Substitutions in a minibinder against a bacterial acyl-CoA thioester hydrolase

Target sequence: MTSDIRIEQFPWRAMDKIRYGDTDRQGHVNNAVFATFLETGRVEVLYNATPRLAEPDCAFVLARLMLDFRAEILWPGEVIIGTRVASVGRSSLTLAQAVFQDGRCMATAETVIVQVDAATRKSRPLSPGAVKWLTPSVETSSN

Starting binder sequence: GRRMVFEFKSPDDGFRFADYISERFPQAAYMYEQYKREVGPENLDLILEKFLLFLNAYSEESKNVRKLIEEYLQ

Modelled complex:
Amino acid sequence: MTSDIRIEQFPWRAMDKIRYGDTDRQGHVNNAVFATFLETGRVEVLYNATPRLAEPDCAFVLARLMLDFRAEILWPGEVIIGTRVASVGRSSLTLAQAVFQDGRCMATAETVIVQVDAATRKSRPLSPGAVKWLTPSVETSSN
Amino acid sequence: GRRMVFEFKSPDDGFRFADYISERFPQAAYMYEQYKREVGPENLDLILEKFLLFLNAYSEESKNVRKLIEEYLQ
Repeated sequence: MTSDIRIEQFPWRAMDKIRYGDTDRQGHVNNAVFATFLETGRVEVLYNATPRLAEPDCAFVLARLMLDFRAEILWPGEVIIGTRVASVGRSSLTLAQAVFQDGRCMATAETVIVQVDAATRKSRPLSPGAVKWLTPSVETSSN
Repeated sequence: GRRMVFEFKSPDDGFRFADYISERFPQAAYMYEQYKREVGPENLDLILEKFLLFLNAYSEESKNVRKLIEEYLQ
């Protein structure tokens, strides 16, 4: 019921290959590799943006990370990493991610990220351009 | 499924946590420095994120690491 997480719910998508060396003796991808997959997905949102998401003198820092491991990923094959923006705050954003193998959700993550002044580490509001990029929505046209 | 949560009260607390763990576990210190080199020092969120994901996996292998993480984050 609440486990019906589908790739169509995630606007940003990335693919990563499962490597034989990523598996343990039982053929299961170890948990550290889940971390690598999630990173692949997040880069699409945070560092592939045009224009650049962070202000020139700012950086992103992590305020919260939640990981929920639901099933073991098995070699061989690929994973698809879905990422969506769950919310956008004044200086922060919440990302929701899921890792899929063969259409099944194997793991989920939720991350709160804050923009800060790189020198002082005090929070800084996201730019209007960043907010626009992070709020991808299709508005109903008044045709 | 298993759930692990890291949450910090201020932007600097994540880095203080990373330092705290690194001071006590040489393997963690090594990986933290590797992540800084890998993604570049200006990519603070990626550095911390990679480190936390490493710690999540590491805590599954070591009760001492898990206990220390839990004690720090209370």

The site on this hydrolase combined a strand (Phe60 to Phe69), a helical face (Asn31 to Arg42) and a patch around Val114, Val116 and Arg121. The 74-residue binder paired its first strand with the target strand and laid its third helix alongside, against the helical face.

All structures and binding effects here were computed, so each is a prediction rather than a measurement. Every design placed substitutions in the template, meaning the best binder so far, and was compared with it.

The Met4Phe + Pro11Leu + Glu60Ala variant was predicted to bind much more weakly than the starting template. Binder Met4 had paired its backbone with target Leu67, Pro11 had rested on target Val116, and Glu60 had hydrogen-bonded to target Asn31. No reliable bound structure emerged, so the loss could not be traced.

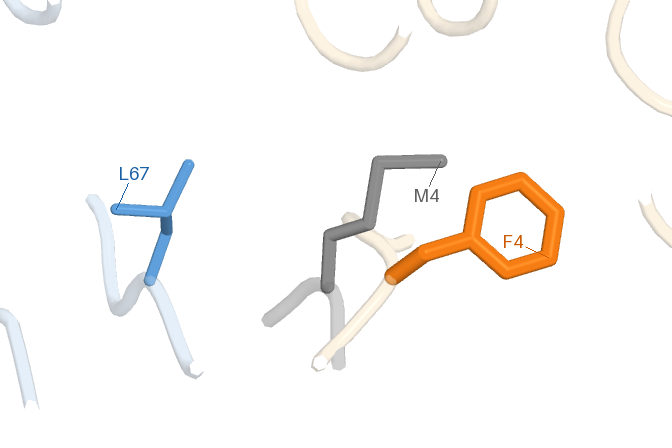
Met4Phe near target Leu67, overlaid on the template's pose, with the old side chain gray, the new one orange and target residues blue. Here and below, any dashes link polar atoms that lie close in one sampled model; only those that persist from model to model count as bonds in the text.

For Leu44Ile + Lys50Tyr, the predicted effect on binding was unfavorable. Binder Leu44 had lain against target Ala59 and Val61, while Lys50 had formed a salt bridge with target Glu39. Tyrosine cannot supply that positive charge, a possible cost, but the variant's placement was too uncertain to tell.

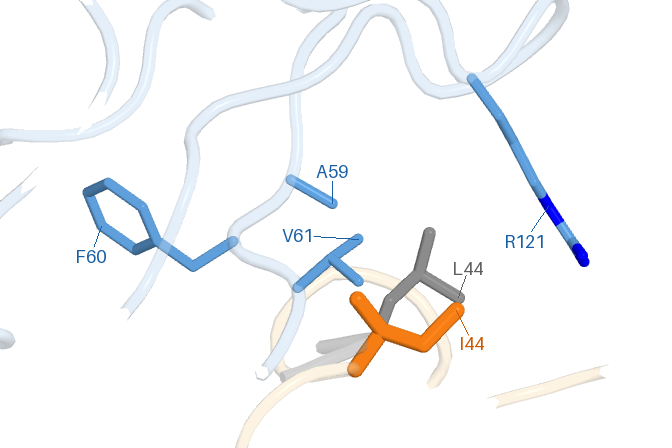
Leu44Ile with target Ala59, Phe60, Val61 and Arg121.

The Asp45Gly + Glu49Asp + Lys50His variant was built from the same template and was the weaker binder in the model. Binder Gly45 kept the backbone hydrogen bond to target Phe60 but lost the aspartate's packing and its bond to target Tyr47. Binder Asp49 still paired with target Arg42, whereas His50 only grazed target Glu39. The losses at positions 45 and 50 seemed the likelier causes.

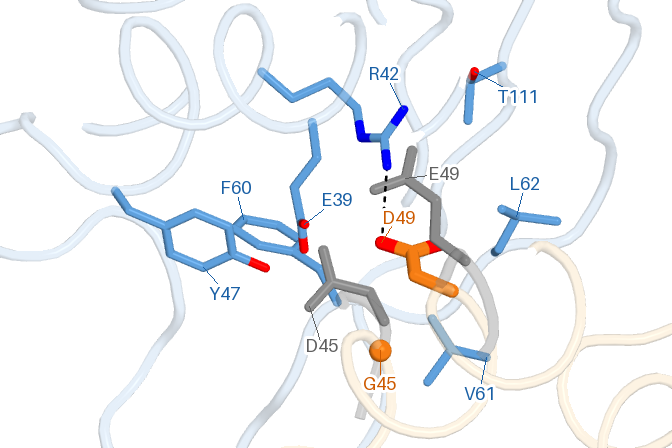
Asp45Gly and Glu49Asp with target Arg42, Tyr47, Phe60 and Val61.

Phe15Leu + Val39His was predicted to be strongly affinity-enhancing and became the template. Binder Leu15 stayed against target Arg121 but gave up the phenylalanine's contact with target Val61. Binder His39 hydrogen-bonded to target Glu39, which valine had hardly reached, and binder Pro11 gained target Val114. Giving the carboxylate a polar partner plausibly helped, though neither substitution was tested alone.

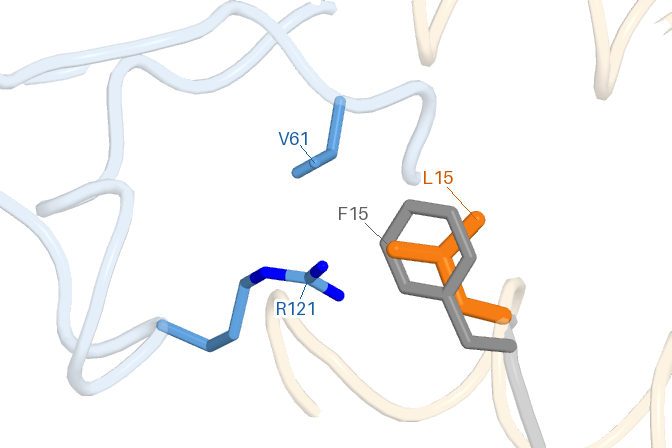
Phe15Leu with target Val61 and Arg121.

The Asp12Glu + Gly14Val variant was modeled as a much weaker binder than this new template. The longer binder Glu12 still lay against target Arg121 but lost the salt bridge. Val14 brushed target Val61 and Leu62, where glycine had made no steady contact. Its branched side chain may have strained the binder's first helix.

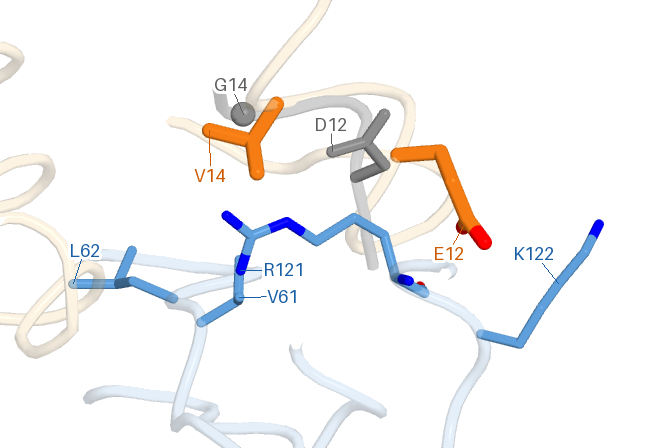
Asp12Glu and Gly14Val with target Val61, Leu62 and Arg121.

The computed effect of Arg3Lys + Pro11Ile on binding was strongly unfavorable. Binder Arg3 had packed against target Met66, and Pro11 against target Val114 and Val116. The variant had no dependable pose. Proline restricts the backbone, so replacing it might have loosened the loop, although isoleucine is also nonpolar.

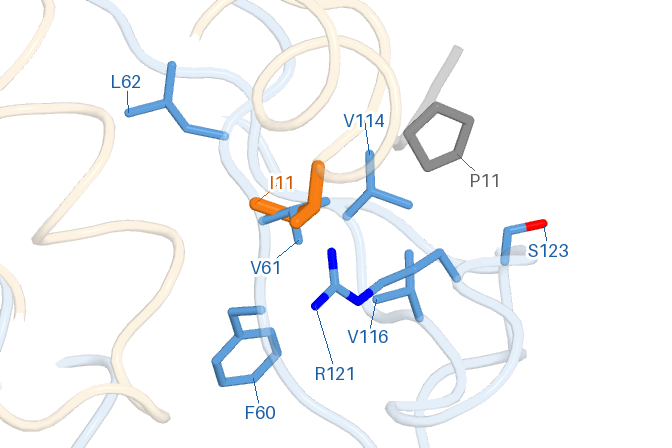
Pro11Ile overlaid on the template's pose near target Val114 and Val116.

Phe6Leu + Leu53Gln, built from the same template, was expected to be by far the weaker binder. Binder Phe6 had paired its backbone with target Leu65, and Leu53 had sat against target Ala35 and Leu67. An amide would suit that nonpolar surface poorly, but without a trustworthy complex this remained an inference.

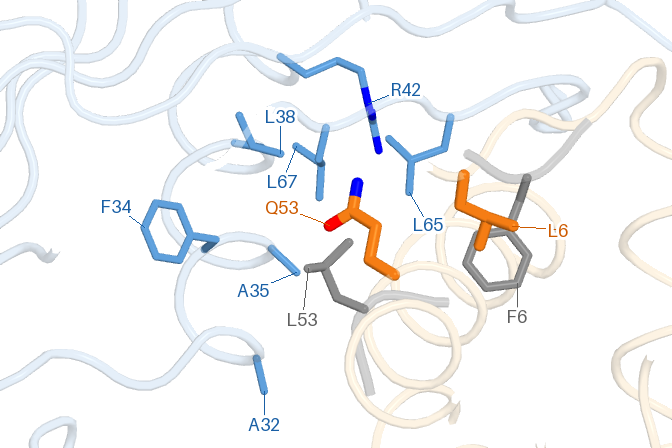
Leu53Gln and Phe6Leu overlaid on the template's pose near target Ala35, Leu65 and Leu67.

Met4Phe + Leu46Ala was classed as sharply affinity-reducing in the prediction. Binder Met4 had packed against target Leu65 and Leu67, and binder Leu46 against target Glu39, Val43 and Tyr47. The model could not place the variant securely. A rigid ring might have crowded the strand, while alanine would have covered less of the target helix.

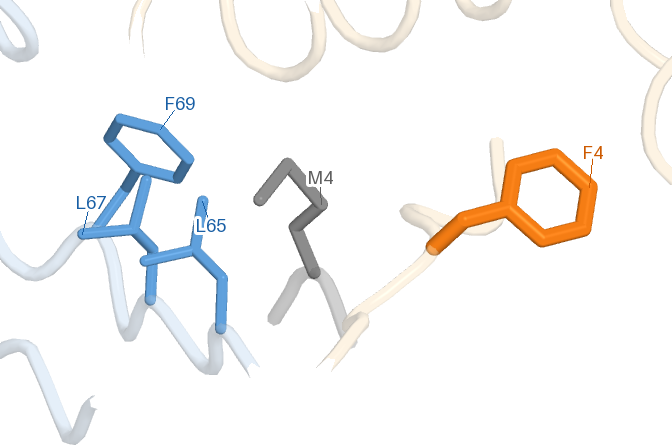
Met4Phe overlaid on the template's pose near target Leu65, Leu67 and Phe69.

The Met4Ile + Asp12Glu + Leu53Ile variant was predicted to bind more strongly and replaced the template. Binder Ile4 kept the backbone pairing, and its packing shifted from target Leu65 and Leu67 to Leu67 and Phe69. Isoleucine's branched shape generally suits strands. Binder Ile53 added target Asn31 to its contacts with Ala35 and Leu67. Binder Glu12 again lacked the salt bridge to target Arg121, which suggested that the bridge was dispensable and cast suspicion on the earlier Gly14Val.

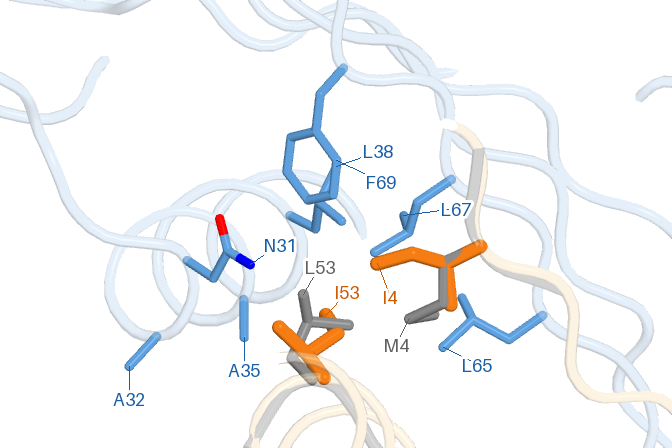
Leu53Ile and Met4Ile with target Asn31, Ala35, Leu67 and Phe69.

For Gly1Asn + Glu7Ala + Asp45Ser, the modeled effect on binding was highly unfavorable. Binder Gly1 had scarcely met the target, but Glu7 had formed a salt bridge with target Arg64, and Asp45 another with target Arg42. Removing both charges could have mattered, though no clear pose was available to show it.

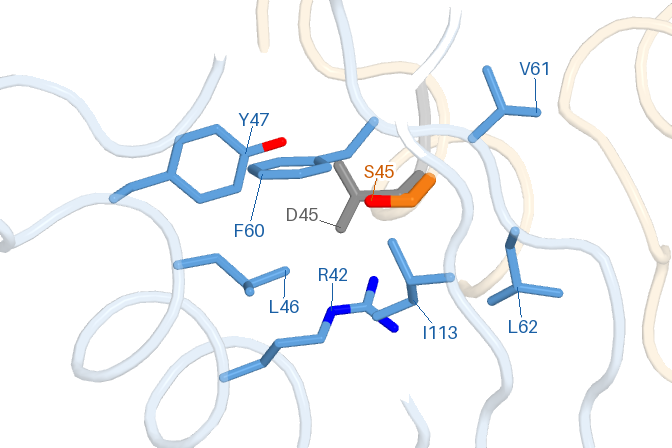
Asp45Ser overlaid on the template's pose near target Arg42, Tyr47 and Phe60.

The Glu12Asp + Asp45Val variant was the stronger binder by prediction and was carried forward. Binder Val45 gave up the aspartate's polar bonds to target Arg42, Tyr47 and Phe60, and packed against target Phe60, Val61 and Leu62. A nonpolar side chain may have fitted there without the cost of stripping water from a charge. The restored binder Asp12 touched target Arg121 without a salt bridge. Elsewhere, binder Asn43 gained a hydrogen bond to target Glu39, and binder Lys50 reached target Ala32.

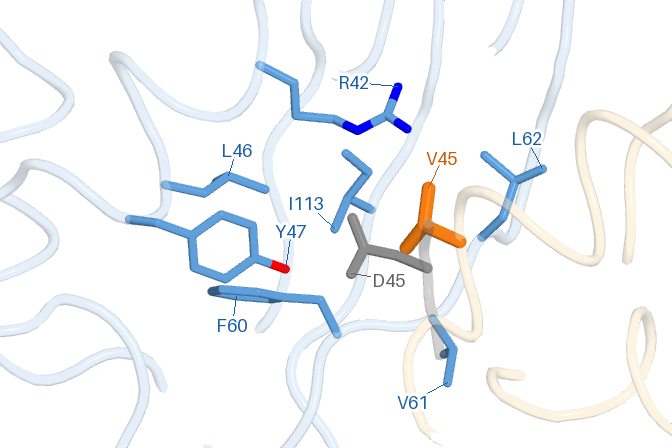
Asp45Val with target Arg42, Tyr47, Phe60, Val61 and Leu62.

Asn43Lys + Leu46Arg was computed to be strongly affinity-reducing. Binder Lys43 lost the asparagine's hydrogen bond to target Glu39 and found no stable partner. Binder Arg46 formed a salt bridge with that glutamate but lost the leucine's packing on target Ala35. The new charge pair apparently could not make up for those losses.

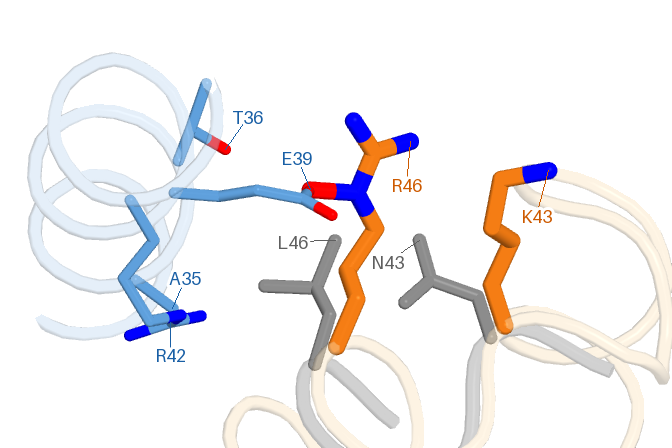
Leu46Arg and Asn43Lys with target Ala35, Thr36, Glu39 and Arg42.

The Glu7Ile + Asp12Glu + Leu52Asp variant was predicted to bind far more weakly than the template, and its position on the target was unresolved. Glutamate at binder position 12 had been tolerated before. Likelier problems were losing the bridge from binder Glu7 to target Arg64, and putting a charge where binder Leu52 had met target Leu65.

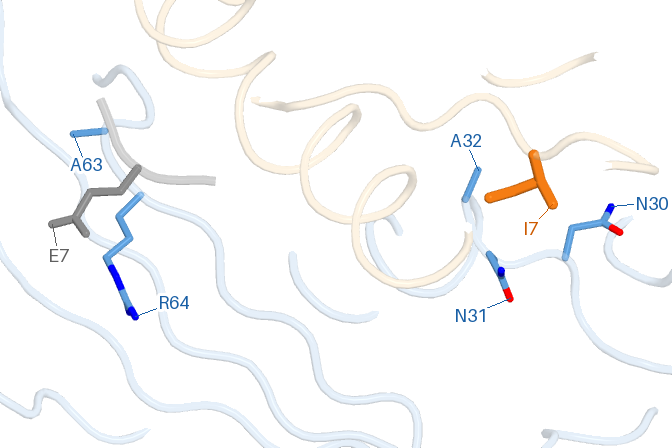
Glu7Ile overlaid on the template's pose near target Ala63 and Arg64.

The expected effect of Glu7Lys + Glu49Arg + Ile53Phe on binding was very unfavorable. Binder Glu7 and Glu49 had paired with target Arg64 and Arg42, respectively, so both reversals probably introduced repulsion. Phenylalanine also added bulk where binder Ile53 had met target Asn31, Ala32 and Leu67. No credible complex emerged to separate these effects.

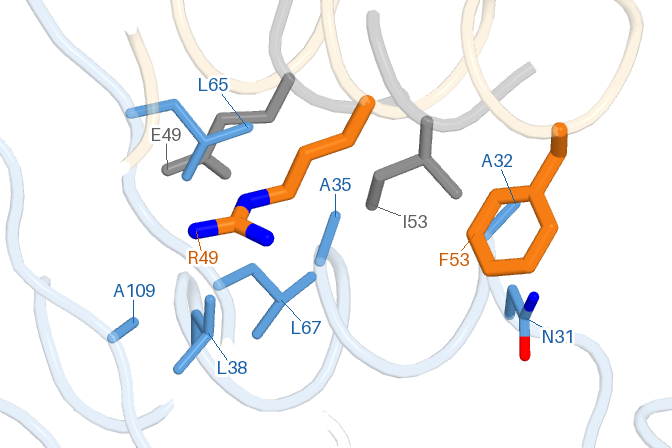
Ile53Phe and Glu49Arg overlaid on the template's pose near target Ala35, Leu38 and Leu67.

Asp12Ala + Leu44Met, made from the same template, was modeled as the weaker binder. Binder Ala12 still touched target Arg121, though without a complementary charge. Binder Met44 lost the leucine's packing on target Val61 and only skimmed Phe60, suggesting that the flexible chain filled this spot less well.

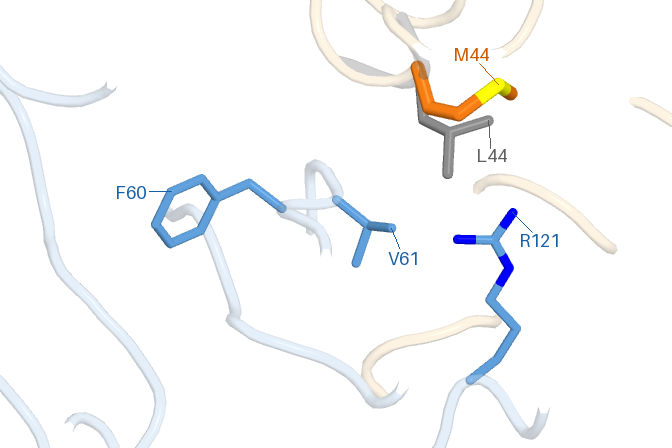
Leu44Met with target Phe60, Val61 and Arg121.

Pro11Val + Asp12Gln + Glu49Ala was predicted to be heavily affinity-reducing. Binder Val11 added target Val61 and Val116 to the proline's contact with Val114, and binder Gln12 hydrogen-bonded to the backbone of target Thr120 and Arg121. Binder Ala49, however, lost the salt bridge to target Arg42. That loss, or a less rigid loop, may have outweighed the added contacts.

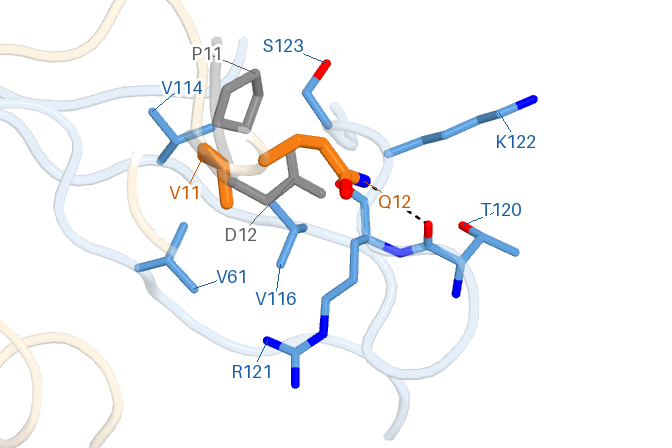
Pro11Val and Asp12Gln with target Val114, Val116, Thr120 and Arg121.

The Val45Gln + Lys50Gln variant was computed to be a much weaker binder than the template. Binder Gln45 regained a backbone bond to target Phe60 but traded packing on target Leu62 for Ile113. Binder Gln50 lost the lysine's packing on target Ala32 and Ala35 and its hydrogen bond to Thr36. Binder Asn43 also let go of target Glu39, so the hold on the helical face appeared to have loosened.

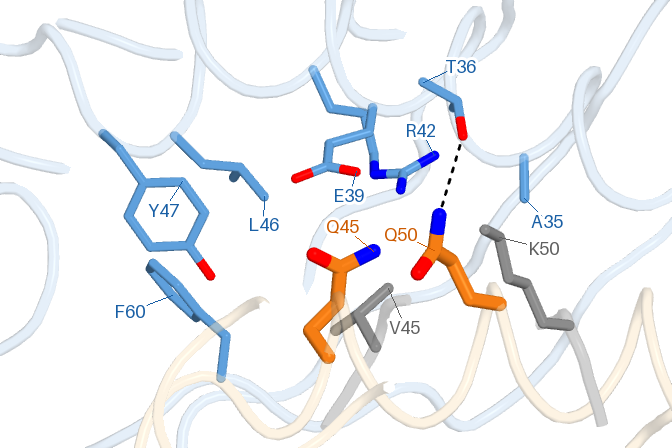
Val45Gln and Lys50Gln with target Ala35, Thr36, Glu39 and Phe60.

For Glu7Lys + Asn43Tyr + Leu52Ile, the predicted effect on binding was strongly unfavorable. The replaced residues had engaged target Arg64, Glu39 and Leu65, respectively. As with every design that replaced binder Glu7, no convincing pose was found. This hinted that its salt bridge mattered, although it was never changed alone.

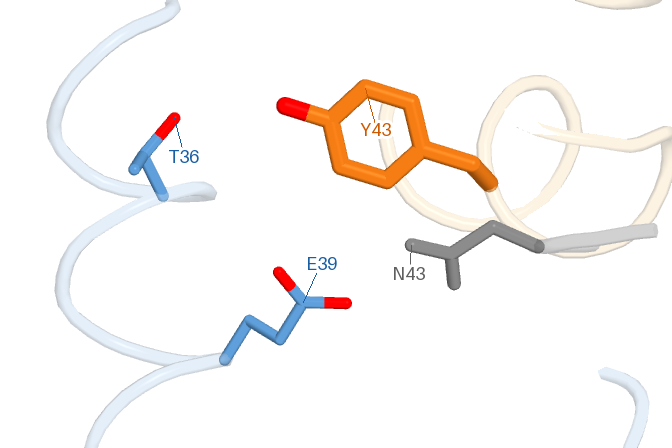
Asn43Tyr overlaid on the template's pose near target Thr36 and Glu39.

The Leu46Met + Ile53Phe variant was built from the template and was predicted to be much the weaker binder. Binder Met46 kept target Glu39 but lost Ala35. Binder Phe53 left target Asn31 and Ala32 for Phe34, Ala35, Leu38 and Leu65, while retaining Leu67. Binder Val45 lost target Leu62 and binder Lys50 lost target Ala32, so the large ring may have shifted the helix.

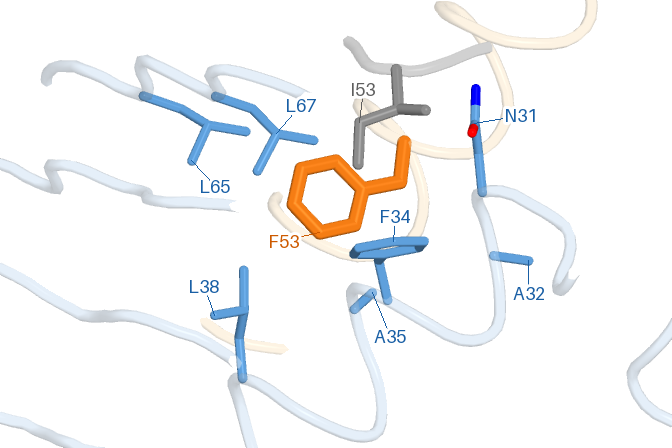
Ile53Phe with target Phe34, Ala35, Leu38, Leu65 and Leu67.

The best design overall was the template produced by Glu12Asp + Asp45Val. It differed from the start by Met4Ile + Phe15Leu + Val39His + Asp45Val + Leu53Ile, had a confidently modeled interface, and was predicted to bind far more strongly. Binder His39 was no longer among its main contacts.

Final binder sequence: GRRIVFEFKSPDDGLRFADYISERFPQAAYMYEQYKREHGPENLVLILEKFLIFLNAYSEESKNVRKLIEEYLQ

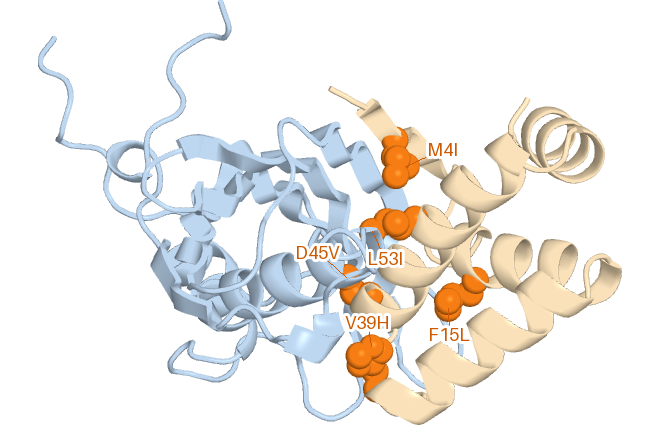
The final complex, with the target pale blue, the binder pale orange and side chains that differ from the start as orange spheres.

The predictions favored a binder whose residues 2, 4, 6 and 8 paired their backbones with target Phe69, Leu67, Leu65 and Ala63, with isoleucine at position 4. Beside that strand, they favored aliphatic side chains: binder Leu44, Val45, Leu48 and Leu52 over target Phe60 to Leu65, and binder Leu46 and Ile53 against the target helix. The favored polar partners were binder Glu7 for target Arg64, Glu49 for target Arg42, Asn43 for target Glu39 and Lys50 for target Thr36. Near target Val114 and Arg121, the better designs kept binder Pro11, an acidic residue at 12, Gly14 and Leu15.

The predictions disfavored designs with phenylalanine at binder position 4 or 53, polar replacements at 52 or 53, loss of Pro11, or removal of the negative charge at 7 or 49. Because substitutions always came in groups, these preferences remained inferences, but added contacts alone did not ensure better predicted binding.